Q: What is the target?

A: It is a hemerythrin-like domain-containing protein from Halochromatium, possibly one domain of a larger protein. The site lies on its helices and mixes acidic side chains with histidines and a few nonpolar ones.

Q: Here is the target sequence: MQKTHLAPTTGVAAEITPSGNSSGELIEWDDSYSVNVAEIDRQHRHLIALYNKLHEAMSRGKGNDVLELVFDELVEYTETHFKDEESYFHAIDYPDTQRHTMEHHAFVNRLAELQDKYHSGKAFLSVETLAFIRDWLNRHIKGSDKQYTQSFNANGIF

And here is the starting design, an 84-residue minibinder: DDDDDEEDENSFYGRMRARMVRSRIGKDYRKLAREKGLGSSSALTKAQMKELVRITIRKRRRAKRRGEKLPTSEVVLAEFRKAQ

In silico complex, binder last:
């Protein structure tokens, strides 16, 4: 009996399946991450590598000082990467610049709040924070960033 | 070699970088205070901590412009305490 009434996921399954493995939630690059712009793909790979480095450090039980250093490295690179992307947006007069930049600023503001709490000892890096970063990166790279591929490529940026 | 930090402080990312630098330097001084046993009798006040961070940033920027060795937090702290 084929169960055509699989407990219906809400019809948009992508939002409801965070990877269920609490300790193995690394991001593995595949072609679905590509925005067809070589330099941006390189930067996205580096950003993913920094997330994976942070996840591995936590999984191995590294001390909070180590976790904070890796987190600071991730934040610093995120800001550099967003600044670079926004420079491209301005160079080609990308129509959706404002909305995309607002997404960047919201994420950076959240990371900065966490960073302040970690540096002052008011909080520690958590599994929930890792999941937040992972989910945000996946949605942003595969969603918002993909939206600019056509505009970049039309302006000769590959 | 480029000192865009000053002009970047008027931008979103410049402000975020400046905030991170101050936060990290503040953490350095809290660590040094613990290591040197500066408990309640010799603790830096909140106001002194903010001034120390500001001085540290200023001295490091000056040293960078001059191509000199950047002063460590330990050196700056020692000078700050002598001036008290």

How do they meet?

A: The binder's second helix lies across the site, making contacts from its F12 to its R30. All structures and binding effects here are computed rather than measured, and may be mistaken.

Q: Can I order the binder swaps M16→E and M20→R without worrying about losing binding?

A: Yes, binding is predicted to improve. M20 rested against the target's Q115, whereas R20 lies along its E76 and E79 and forms a salt bridge with E79. E16 keeps methionine's contact with the target's V108 but puts a negative charge near that same E79. The new bridge plausibly outweighs the repulsion, though neither swap is tested alone. Both carry forward.

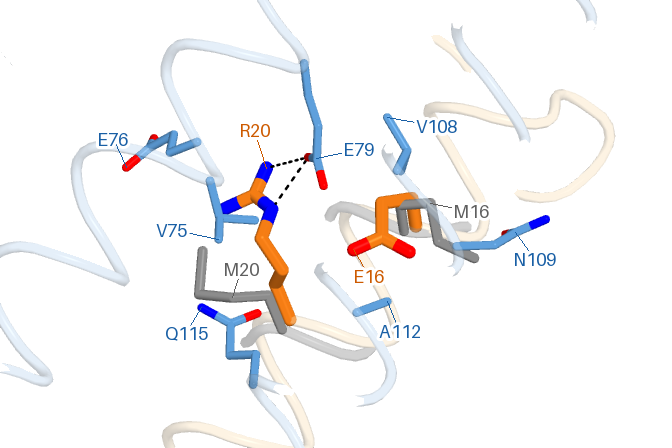
M16→E and M20→R near the target's E76, E79 and V108, with old side chains gray, new ones orange and target residues blue. The close-ups each come from a single predicted structure, whose polar contacts are dashed; the description keeps to bonds found in a majority of the models.

Q: Up, down, or flat: binding after F12→T, R19→Y and K27→T?

A: Sharply down in the prediction, with no reliable placement on the target. F12 had packed against the target's H105, V108 and N109, while R19 and K27 paired with its D116 and E68. Removing a ring and two positive charges together may be too much.

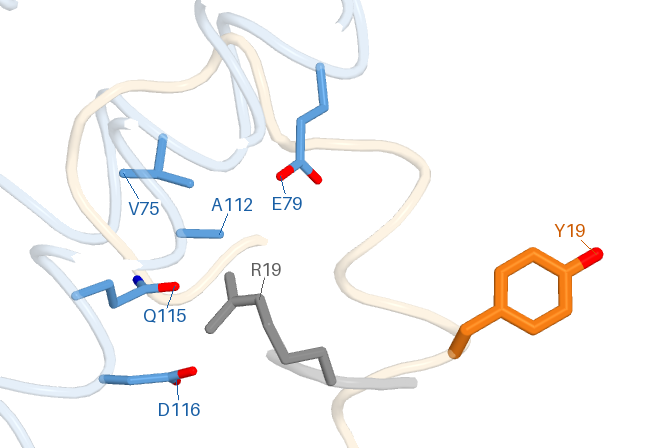
R19→Y, overlaid on the earlier pose, near the target's A112, Q115 and D116.

Q: Say what Y13→W, E16→I and I55→L do to the interaction.

A: They are predicted to loosen it. W13 keeps tyrosine's contacts with the target's E79, F82, K83 and E86, and adds V108. I16 touches only V108, and the binder's R19 loses a hydrogen bond while its R20 loses packing. Position 55, in the third helix, has no lasting target contact. The blame cannot be divided yet.

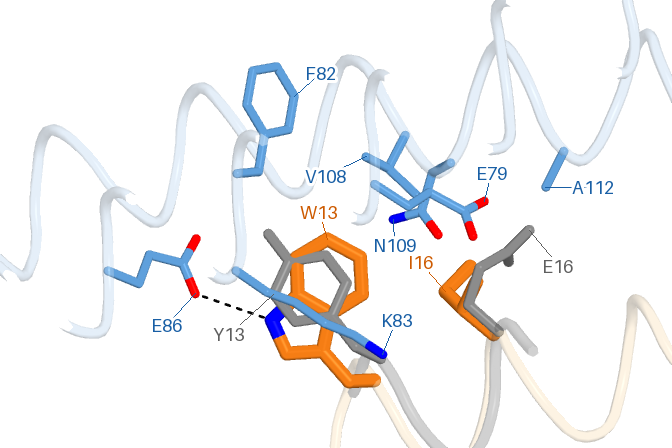
Y13→W and E16→I beside the target's E79, F82, E86 and V108.

Q: Is Y13→W with the binder's E79→F a downgrade from the best design so far?

A: No, a predicted upgrade, and both carry forward. The larger ring again reaches the target's V108 and keeps the hydrogen bond to E86. The binder's R20 and K27 gain salt bridges with E76 and D65, respectively. Its new F79, in the fourth helix, stays off the interface. Either swap could be responsible, but the previous loss now looks more likely to involve E16→I or I55→L.

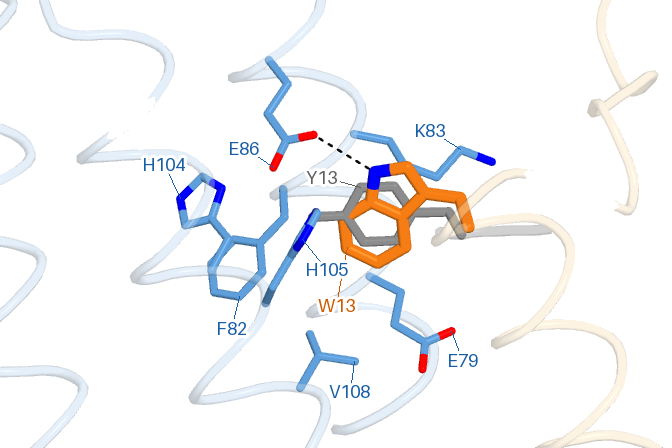
Y13→W among the target's F82, K83, E86 and V108.

Q: Which direction does binding move with E16→P and K27→H?

A: Steeply downward, as modelled, and the complex has no dependable arrangement. Proline lacks a backbone amide hydrogen and may distort the contact helix. Histidine, mostly neutral, is a poor substitute in K27's salt bridges with the target's D65 and E68.

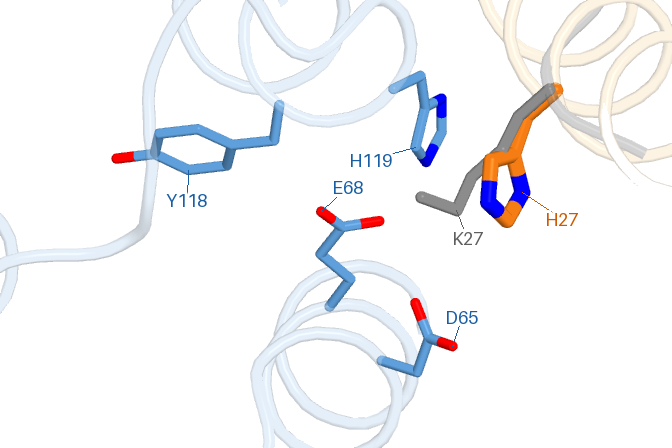
K27→H, overlaid on the earlier pose, near the target's D65, E68 and H119.

Q: Is the interaction likely to be reinforced by T45→S, T72→I and L77→A?

A: Yes, it is predicted to strengthen, and all three carry forward. Binder position 45 is in a loop, and 72 and 77 are in the fourth helix. None holds a target contact before or after, so contacts do not explain the gain.

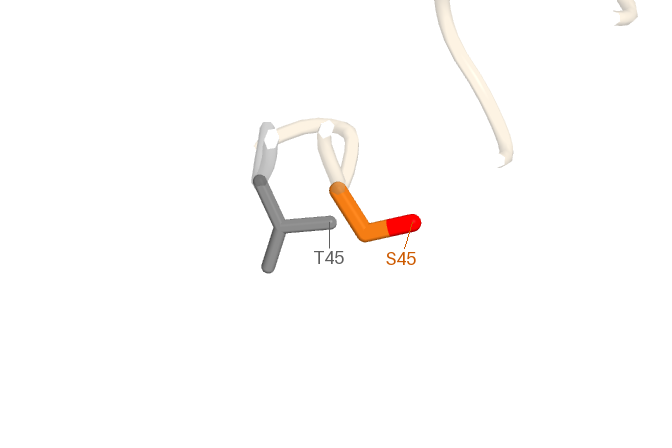
T45→S, with no target residue near enough to draw.

Q: Can I order F12→R, R24→K and K27→R without risking binding?

A: No, predicted binding drops greatly, and the binder finds no convincing position. R24 had paired with the target's D72, and K27 with D65 and E68. Those swaps preserve charge but change reach, while R12 puts a charge where a ring lay against the target's V108. Any of these could contribute.

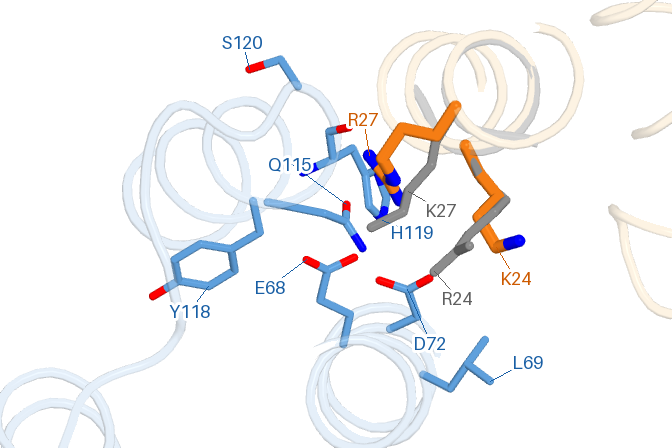
R24→K and K27→R, overlaid on the earlier pose, near the target's E68, D72 and H119.

Q: Up, down, or flat after F12→T and K27→H?

A: Flat, by prediction, so the best design so far stays. T12 retains only the target's H105, and H27 keeps H119 but loses both salt bridges. The binder's W13 picks up H104 and H105, perhaps compensating. Tolerance here shifts suspicion for earlier losses toward E16→P, and toward R19→Y or K27→T.

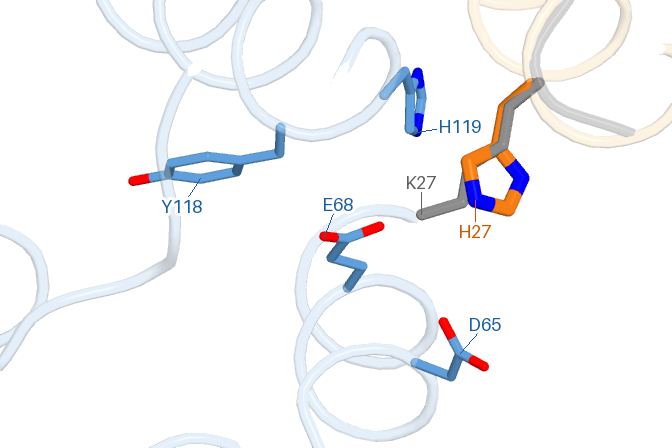
K27→H beside the target's D65, E68 and H119.

Q: Say what R19→Q and K27→R do to the interaction.

A: They are expected to loosen it greatly. R19 packed against the target's A112, hydrogen-bonded to Q115 and formed a salt bridge with D116; the shorter, neutral glutamine keeps none of this. R27 remains well connected, trading D65 for D72 and adding a hydrogen bond to H119. That makes position 19 the likelier cause.

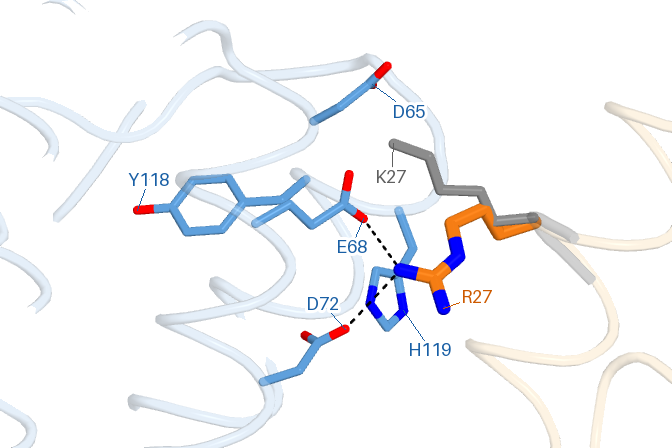
K27→R near the target's D65, E68, D72 and H119.

Q: Should the mutant with F12→H, S23→W and R24→Y count as a downgrade?

A: Yes, a large predicted downgrade, with no trustworthy bound structure. Little S23 hydrogen-bonded to the target's D116 and H119, where tryptophan may not fit. Tyrosine cannot reproduce R24's salt bridge with the target's D72, and H12 is more polar than the ring it replaces.

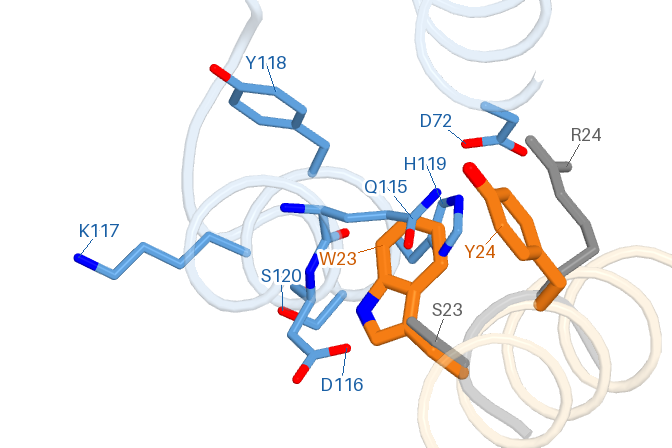
S23→W and R24→Y, overlaid on the earlier pose, near the target's D72, D116 and H119.

Q: Which way does binding move with E16→R and S23→R?

A: Far downward in the model. R16 turns repulsion from the target's E79 into a salt bridge, which looks helpful. But R23 gives up serine's two hydrogen bonds and merely grazes Q115, and the neighboring binder residue R24 loses D72 and H119. A long side chain at 23 may disturb this end of the interface.

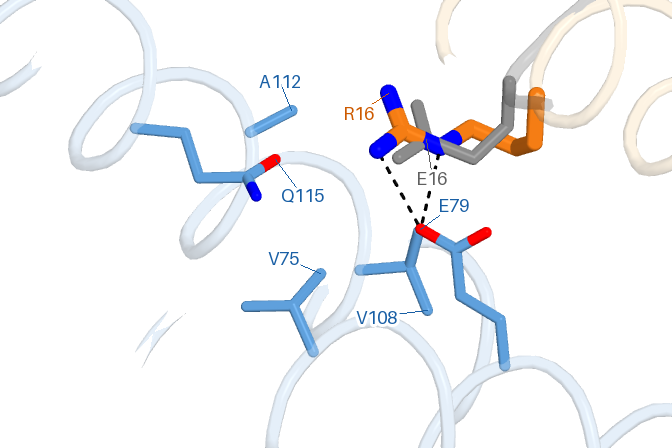
E16→R near the target's E79 and V108.

Q: Are E16→N and R19→V likely to reinforce the interaction?

A: No, they are predicted to undermine it. N16 hydrogen-bonds to the target's E79 but leaves V108. V19 keeps none of arginine's contacts, and the binder's S23 loses its hydrogen bond to D116. With both links to that aspartate gone, relieving the repulsion at 16 apparently is not enough.

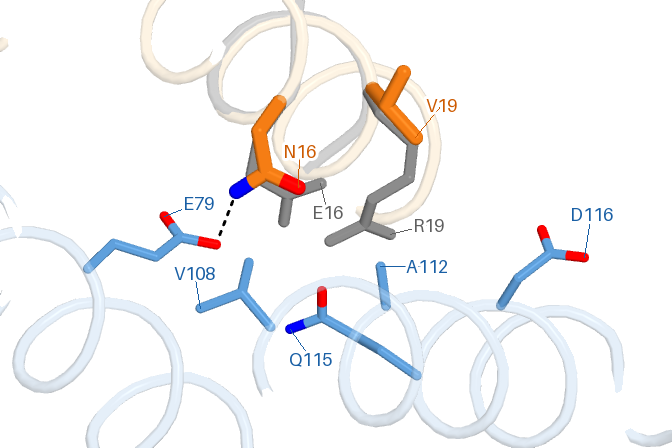
E16→N and R19→V near the target's E79, V108 and D116.

Q: Can I order R19→D and R30→Q without losing binding?

A: No, a large drop is predicted. D19 loses arginine's contacts and brings a negative charge to the helix face opposite the target's D116. Q30 loses R30's hydrogen bond to the backbone of the target's H119. Either loss could matter.

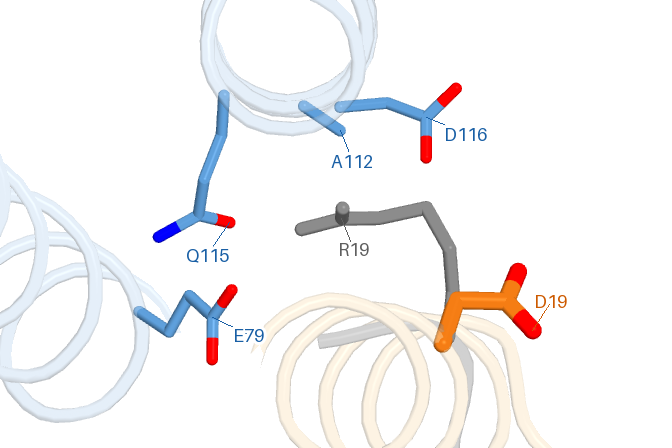
R19→D near the target's A112, Q115 and D116.

Q: Up, down, or flat with E16→I and A78→E?

A: Far down, as computed. I16 touches the target's E79 and V108, as glutamate did, without the repulsion, and the binder's position 78 stays off the interface. Elsewhere, the binder's R19 loses Q115 and its K27 loses D65. These modest changes explain the size poorly, though both mutants with I16 fare badly.

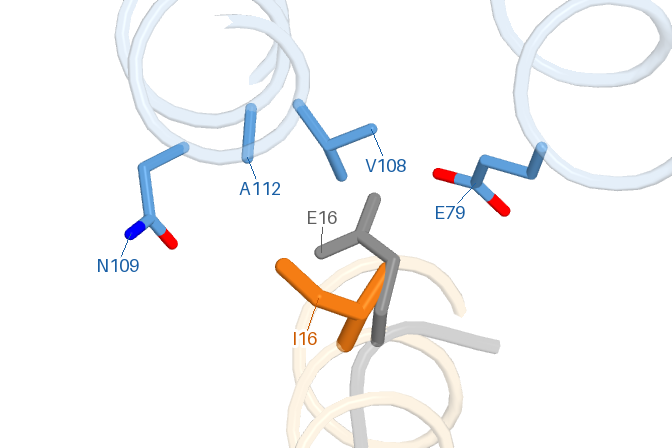
E16→I beside the target's E79 and V108.

Q: Say what F12→Y and R30→M do to the interaction.

A: Nothing notable; it is predicted to hold, and neither swap is kept. Y12 still packs against the target's H105 and V108, and adds hydrogen bonds to N109 and the H105 backbone. M30 loses the bond to the target's H119. The effects may cancel, but R30 seems dispensable here, pointing to R19→D in the earlier pair.

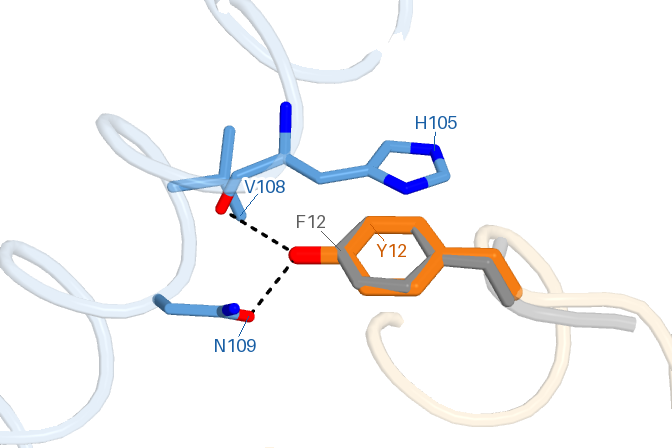
F12→Y against the target's H105, V108 and N109.

Q: Is the mutant with F12→E and R17→D a downgrade?

A: Yes, a severe predicted one, leaving the binder's placement uncertain. D17 would remove a repulsion from the target's K83, but E12 replaces a packed ring with a charge. Making the helix more negative probably suits this acidic site poorly.

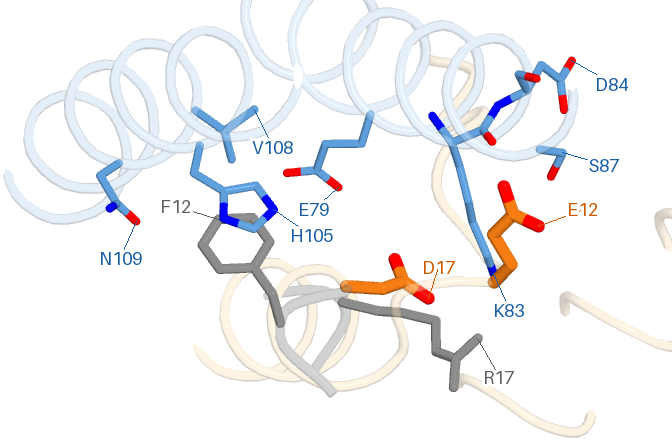
F12→E and R17→D, overlaid on the earlier pose, near the target's K83, H105 and V108.

Q: Which design comes out best overall?

A: The one carrying Y13→W, M16→E, M20→R, T45→S, T72→I, L77→A and E79→F. It is predicted to bind far better than the start, with a confidently modelled interface.

Its sequence is: DDDDDEEDENSFWGRERARRVRSRIGKDYRKLAREKGLGSSSALSKAQMKELVRITIRKRRRAKRRGEKLPISEVVAAFFRKAQ

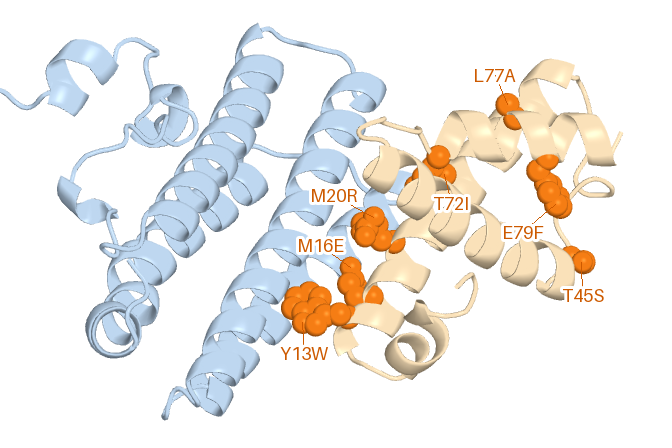
The final complex, with the target pale blue, the binder pale orange and side chains changed from the start as orange spheres.

Q: What does this target want from a binder?

A: The predictions favor a helix with aromatic residues at one end and positive charges along the rest. Binder W13 covers the target's F82 and V108 and hydrogen-bonds to E86. Beside it, position 12 suits phenylalanine or tyrosine, and threonine can be tolerated.

The binder's R19 has the strongest case, pairing with the target's D116: every mutant replacing it fares worse, although each carries other swaps. R20 meets the target's E76 and E79, with the binder's R60 also reaching E76, and R24 meets D72. Position 23 appears to need a small hydrogen-bonding residue such as serine. The binder's K27 and R30 add contacts but seem more replaceable.

The predictions argue against bulk at 23, charge at 12 and proline in the contact helix. They also give no support for replacing the binder's E16 just because it sits near a like charge, since no mutant that does so improves.